# Shaping a minibinder against a cyanobacterial ferredoxin

A methionine on a strand of the target, its flexible side chain surrounded by leucine and aromatic residues from the binder, marks this site. The target is a 2Fe-2S ferredoxin from Cyanophyceae, and the binder is a helical protein of 75 residues. All structures and binding outcomes here are computed, with none tested experimentally.

Target sequence: MQLFDNMSYPQKRFVMVCQHSSCSVQGASELLLAWQTAALPEDVIVMTSGCQGQCSTSPTVRIIPEETWYCRVKPEDVSQIVEEHLKNGQPVERLLHPRIHAQ

Starting binder: DNIYEYFRRIENASSEAEMRRIVRDGIRDFHRELGAPEDALDRTLRIADELMFQTKKYAKYFLEFAVFYLARKAQ

In silico complex, binder last:
């Protein structure tokens, strides 16, 4: 059963952007800025997180409650994630975490 | 439990650590009230510890999300 099927009011989705020091320091602030300035759907909240245990695939972006994990996300990838996944429901396969989302 | 009581406590919090404590308290209290499974409690507490509550608004949004999630898992 989907978490959203029986709700009478909007739920939020959270985009968790890792800012842990072991992630790329030079890219972390640029990635967060790209998320903060993106034209997001109204139900999407961008938040930062500390270590999520996935440093080998950093910068990691995790979307909850659905639990989509993206790896090695660069600022230029943000618009594709927003348009294809967040607006149109199609995960960006090239960025999916290879072990969490093995196919 | 009344979620607006937790929102009031978050508004009065003086630090991120205090906000996280309030959010975690709310998660535990609503888990108990709703009877949600232990794995749902564990998941919401782990995410609360991973998030950075940079604003009071985001702490409230996350608590609301967590309570909704727990309610769904209790059904």
């Amino acid at each position: 059963m989907q978490l959203f099927d029986n709700m009478s009011y909007p739920q939020k989705r959270f985009v968790m952007v890792c800012q842990h020091s072991s992630c790329s320091v030079q890219g972390a602030s640029e990635l967060l800025l790209a998320w903060q300035t993106a034209a997001l759907p109204e139900d999407v909240i961008v938040m930062t997180s500390g270590c999520q245990g996935q440093c080998s695939t950093s910068p990691t972006v995790r979307i909850i409650p659905e639990e989509t994990w993206y790896c090695r996300v660069k600022p230029e990838d943000v618009s594709q994630i927003v348009e294809e996944h967040l607006k149109n429901g199609q995960p960006v396969e090239r960025l999916l975490h290879p072990r969490i989302h093995a196919q | 439990d009344n979620i607006y009581e937790y929102f009031r406590r978050i508004e009065n919090a003086s630090s991120e650590a205090e906000m996280r404590r309030i959010v975690r308290d709310g998660i535990r209290d609503f888990h108990r009230e709703l009877g949600a499974p232990e794995d749902a409690l564990d998941r919401t507490l782990r995410i609360a510890d991973e998030l950075m509550f940079q604003t009071k608004k985001y702490a409230k949004y996350f608590l609301e999300f967590a309570v909704f999630y727990l309610a769904r898992k209790a059904q």

That methionine is target M47. The binder approaches through helix 3, helix 4 and the loop between them. Every substitution is made in the binder, on the best design so far, called the baseline.

## 1. Positions 51 and 68

Relative to the starting baseline, L to M at position 51 with F to E at position 68 probably binds about the same. In the loop, methionine keeps leucine's hydrophobic contacts with target M16 and M47. On helix 4, residue 68 trades target M7 for Q11. Neither substitution is kept.

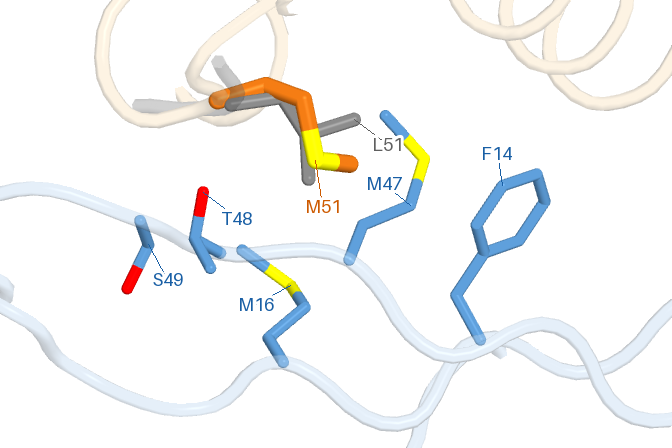
L to M at position 51 near target M16 and M47, with the old side chain gray, the new one orange and target residues blue. In every panel, a dashed line is a polar contact in that particular model; a bond that most other predictions lack is treated as absent in the text.

## 2. Position 61

When Y to E at position 61 is introduced, predicted binding improves greatly. The helix 4 tyrosine lies against target F14 and I45, whereas glutamate touches only I45. Binder F65 gains packing and a backbone hydrogen bond with target Q11, and binder E33 reaches target M1. Removing the bulky ring may let the helix settle better. This variant becomes the baseline.

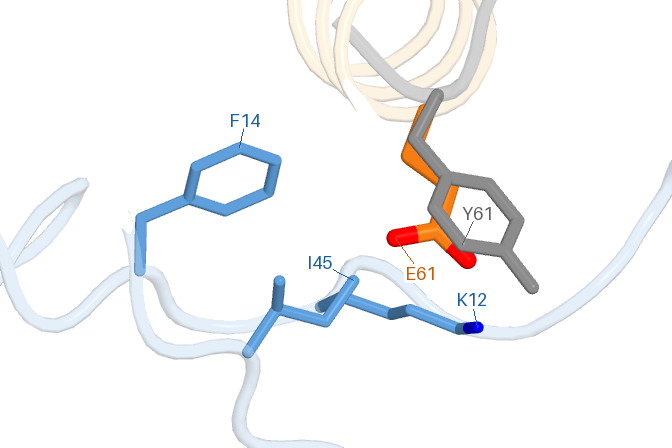
Y to E at position 61, with target K12, F14 and I45.

## 3. Positions 43 and 62

For R to M at position 43 with F to Y at position 62, the predicted result is a loss. On helix 3, methionine touches target P65 but gives up arginine's hydrogen bond to that backbone and its salt bridge with target E67. Either ring at 62 meets target F14, so the missing polar contacts are the likelier cause. The baseline stands.

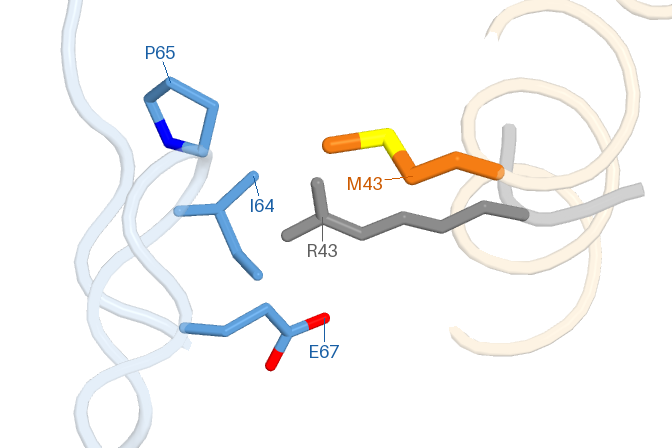
R to M at position 43, with target I64, P65 and E67.

## 4. Positions 4 and 51

Compared with the baseline, Y to F at position 4 with L to Y at position 51 probably binds far worse. The variant cannot be placed reliably on the target. Since binder Y4 in helix 1 only grazes target N6, a plausible cause is tyrosine fitting poorly where leucine meets target M16 and M47. Both substitutions are dropped.

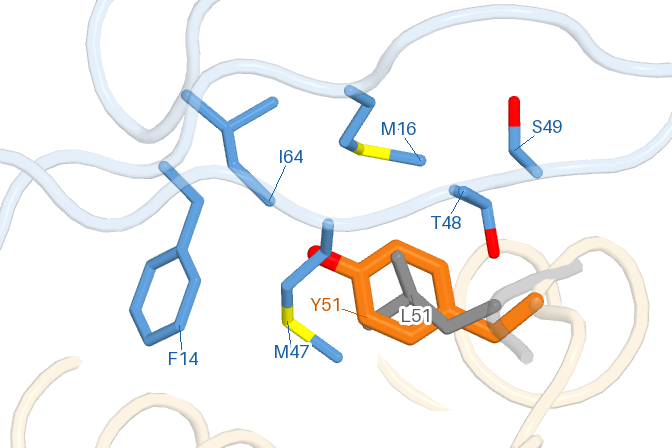
L to Y at position 51, with target F14, M16 and M47.

## 5. Positions 1 and 50

With D to L at position 1 and E to Q at position 50, modeled binding is essentially unchanged, and the baseline stays. Residue 1 makes no lasting target contact either way. On helix 3, glutamine keeps the backbone hydrogen bond to target G50 and replaces the salt bridge to target R62 with a hydrogen bond, so the charge seems dispensable.

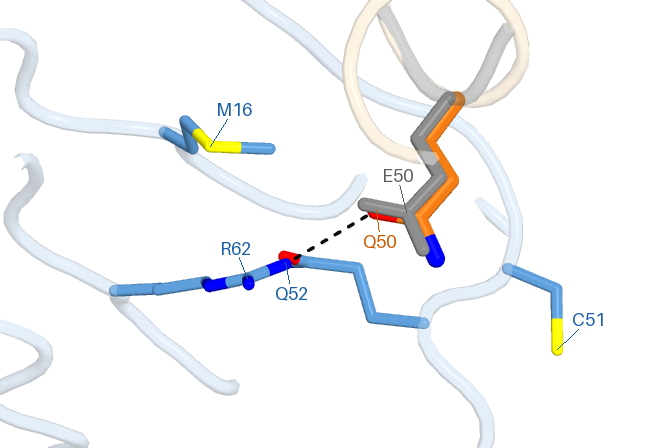
E to Q at position 50, with target M16 and R62.

## 6. Positions 61 and 65

For E to L at position 61 with F to L at position 65, the computed result is a large loss. Residue 61 still touches target I45. Binder F65, however, spans target Q11, F14, I64 and P65 from helix 4, and leucine retains only F14. Binder Y69 and R72 also lose target Q11. The missing ring is the likelier cause, and neither change is kept.

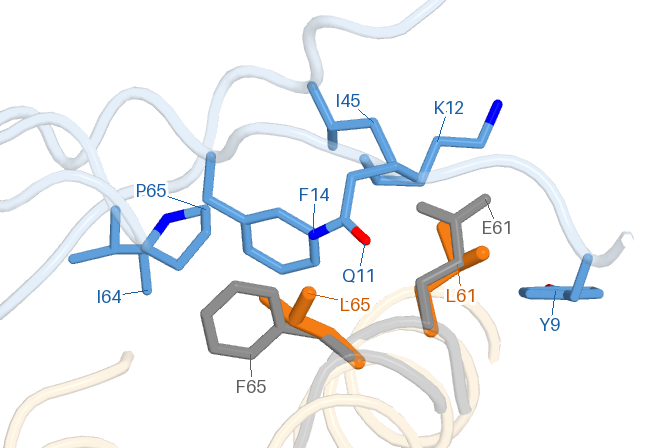
F to L at position 65 and E to L at position 61, with target Q11, F14, I45 and I64.

## 7. Positions 47 and 50

Against the baseline, I to E at position 47 with E to V at position 50 probably binds far worse. Valine keeps the backbone bond to target G50, while the salt bridge with target R62 passes to residue 47. That helix 3 glutamate loses isoleucine's contact with target M16 and approaches target E67, suggesting both poorer packing and charge repulsion. The pair is discarded.

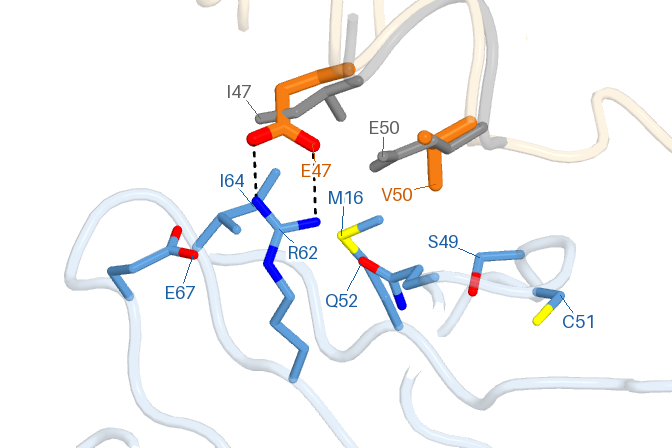
E to V at position 50 and I to E at position 47, with target M16, R62 and E67.

## 8. Position 68

When F to Q at position 68 is introduced, predicted binding weakens sharply. In this baseline the phenylalanine rests against target Y9, whereas glutamine hydrogen bonds to target Q11. The polar bond apparently cannot repay the lost aromatic packing, so phenylalanine stays.

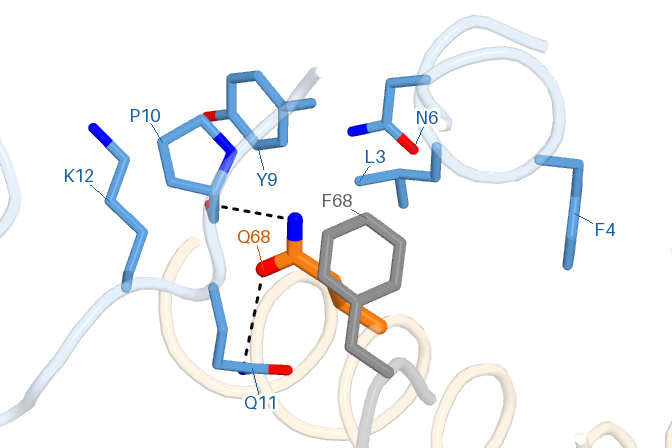
F to Q at position 68, with target Y9 and Q11.

## 9. Positions 65 and 67

For F to R at position 65 with V to A at position 67, the prediction is a large loss, and neither is kept. No dependable bound arrangement emerges, leaving only the old contacts to interpret. Arginine brings charge to a largely hydrophobic patch, and alanine shortens a helix 4 side chain that touches target F4. Either could contribute.

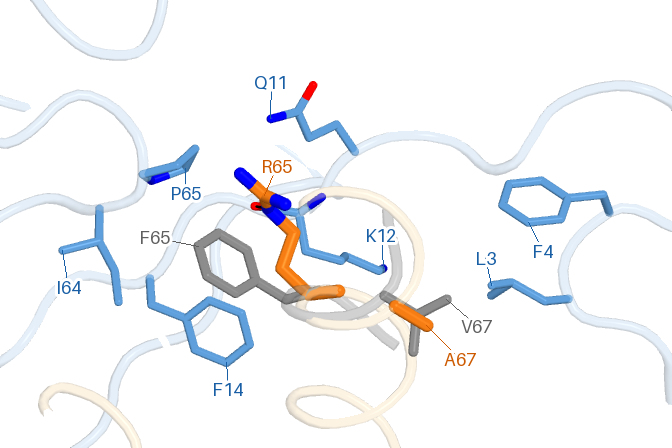
F to R at position 65 and V to A at position 67, with target F4, F14 and I64.

## 10. Positions 58 and 65

Relative to the baseline, Y to K at position 58 with F to V at position 65 probably binds far worse. Lysine, on helix 4, preserves contact with target M47 and adds a hydrogen bond to the target V46 backbone. Valine touches target K12 and F14 but loses Q11, I64 and P65, again suggesting a need for the broad ring. The baseline stands.

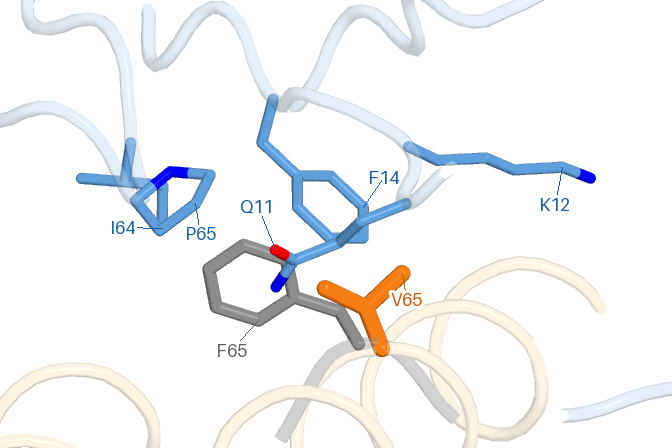
F to V at position 65, with target K12, F14, I64 and P65.

## 11. Position 52

Introducing M to H at position 52 leaves predicted binding essentially unchanged. Histidine keeps the loop's backbone pairing with target T48 and adds hydrogen bonds to target T48 and the G50 backbone. Losses may offset these, including methionine's contact with target Q19 and binder Q54's bond to target T48. The baseline keeps methionine.

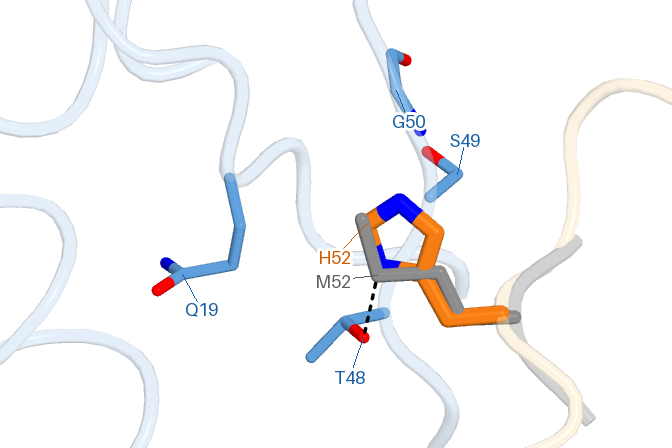
M to H at position 52, with target Q19, T48 and G50.

## 12. Position 61

For E to Q at position 61, the computed result is parity, and glutamate stays. Both side chains rest on target I45. The gain in trial 2 therefore seems to owe more to removing tyrosine than to adding negative charge.

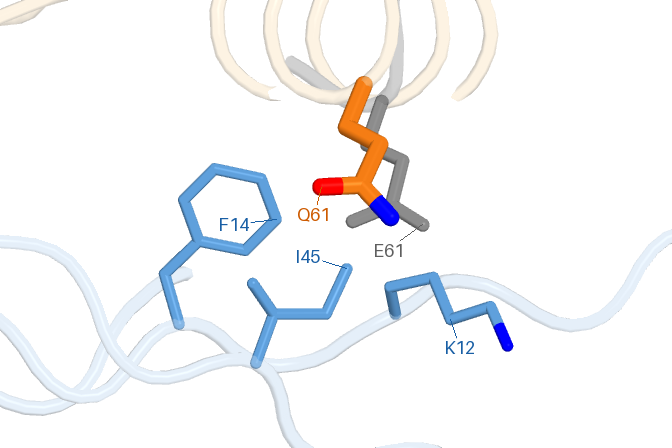
E to Q at position 61, with target K12, F14 and I45.

## 13. Positions 1 and 51

Compared with the baseline, D to I at position 1 with L to F at position 51 probably binds far worse and is set aside. The modeled complex is too uncertain to show contacts. Position 1 tolerates leucine in trial 5, so suspicion falls on the ring replacing leucine beside target M16 and M47.

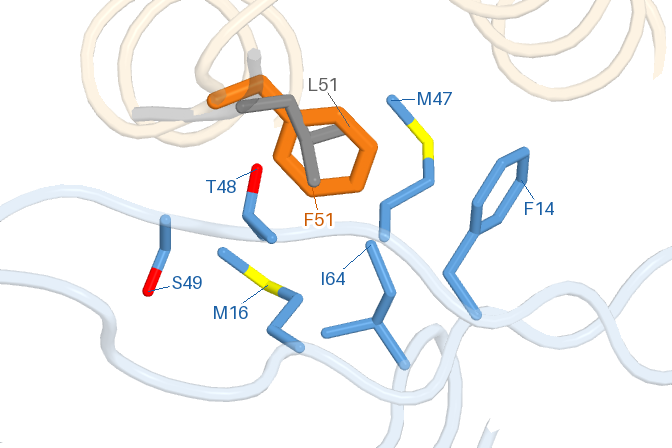
L to F at position 51, with target F14, M16 and M47.

## 14. Positions 25 and 58

When D to E at position 25 and Y to Q at position 58 are introduced, predicted binding improves. Residue 25, on helix 2, has no persistent target contact in either form, and glutamine touches target M47 as tyrosine does. The contacts do not explain the gain. Both substitutions enter the baseline.

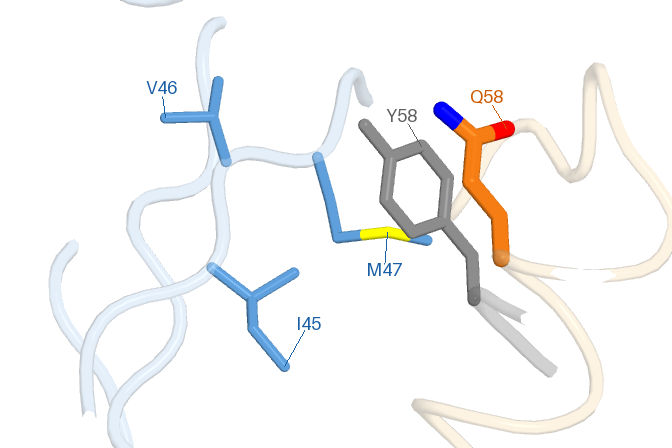
Y to Q at position 58, with target I45, V46 and M47.

## 15. Positions 43 and 52

For R to W at position 43 with M to H at position 52, the predicted result is a gain, and both are carried forward. Tryptophan covers target I64 as well as P65 and E67, replaces the E67 salt bridge with a hydrogen bond, and removes a positive charge near target R62. Histidine again adds bonds to target T48 and G50. Its neutral showing in trial 11 points toward tryptophan, although the baseline has since changed.

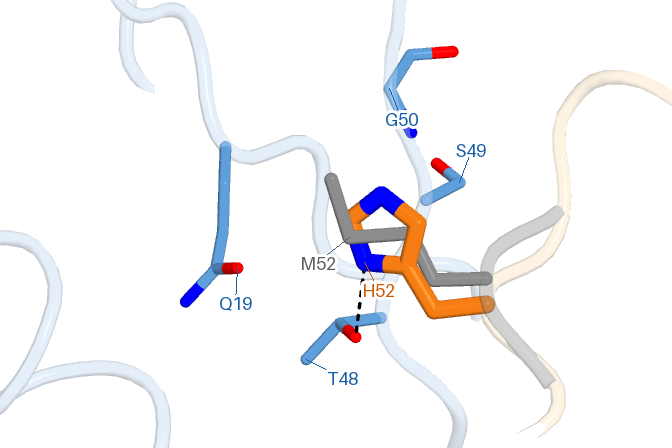
M to H at position 52, with target T48, S49 and G50.

## 16. Position 51

Relative to the baseline, L to W at position 51 probably binds far worse. Tryptophan reaches target F14 and I64 besides both methionines, but binder I47, F53 and F62 lose their respective contacts with target I64, M47 and F14. The large ring appears to crowd out its neighbors, and leucine stays.

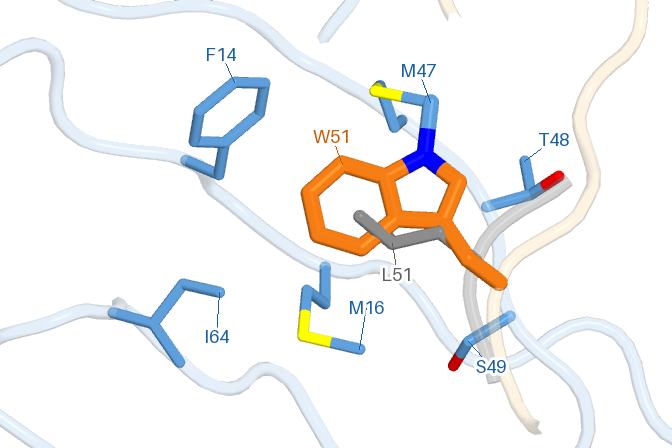
L to W at position 51, with target F14, M16, M47 and I64.

## 17. Positions 43 and 51

With W to V at position 43 and L to M at position 51, modeled binding weakens greatly. Valine holds none of tryptophan's contacts, and the binder shifts on the target. Methionine keeps target M16 and M47 and adds F14. Since it is tolerated in trial 1, shortening residue 43 is the likelier cause. Neither is kept.

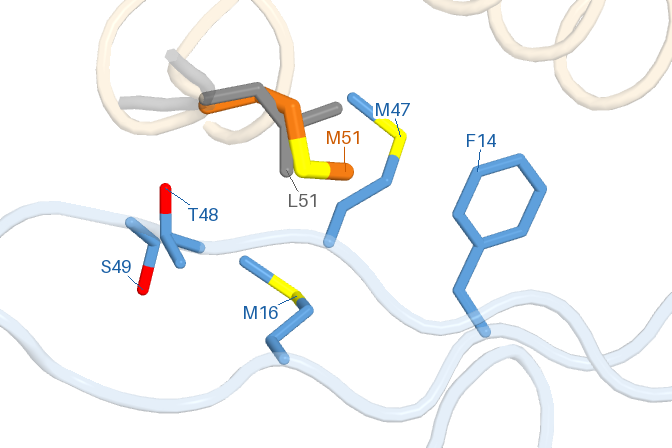
L to M at position 51, with target F14, M16 and M47.

## 18. Positions 50 and 68

For E to D at position 50 with F to N at position 68, the prediction is parity, so the baseline stands. Aspartate loses the salt bridge to target R62 but keeps the backbone bond to target G50. Binder F68 now only brushes target Q11, and asparagine just grazes target F4 and Q11. Having little packing to lose may explain the contrast with trial 8.

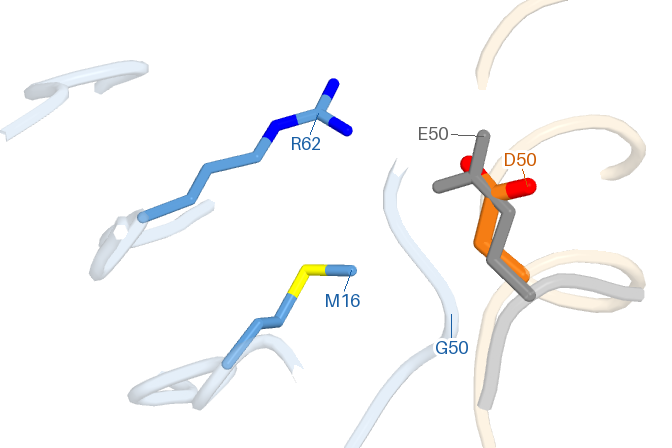
E to D at position 50, with target M16, G50 and R62.

## What the target asks of a binder

The best design comes from trial 15 and is predicted to bind far better than the start. Its new residues are E25, W43, H52, Q58 and E61.

Final binder: DNIYEYFRRIENASSEAEMRRIVREGIRDFHRELGAPEDALDWTLRIADELHFQTKKQAKEFLEFAVFYLARKAQ

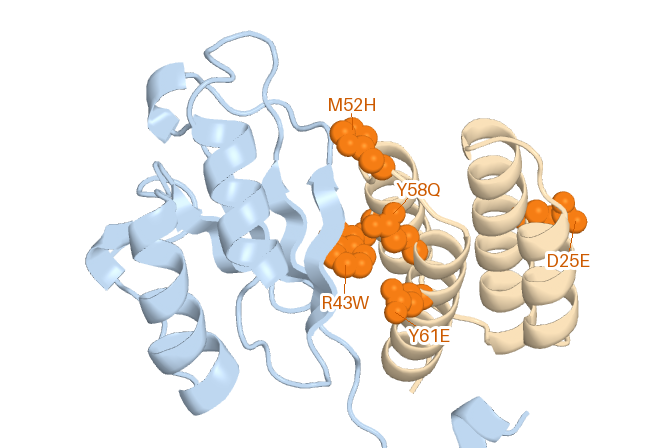
The whole final complex, with the target pale blue, the binder pale orange and side chains that differ from the start as orange spheres.

The predictions favor a closely fitted hydrophobic center: binder I47 against target M16 and I64, leucine or perhaps methionine at 51 against target M16 and M47, and phenylalanine at 65 across target Q11, K12, F14, I64 and P65. Alongside it, they favor tryptophan at 43, adopted together with histidine at 52.

Binder positions 50 and 52 pair through their backbones with target G50 and T48 and accept some side-chain variety. Glutamate or glutamine is preferred to tyrosine at 61, while glutamine at 58 is supported only in combination with glutamate at 25.

The predictions argue against aromatic rings at 51 and against removing the ring at 68 when it rests on target Y9. Paired substitutions also caution against a smaller or charged residue at 65, a negative charge at 47 and a short side chain at 43.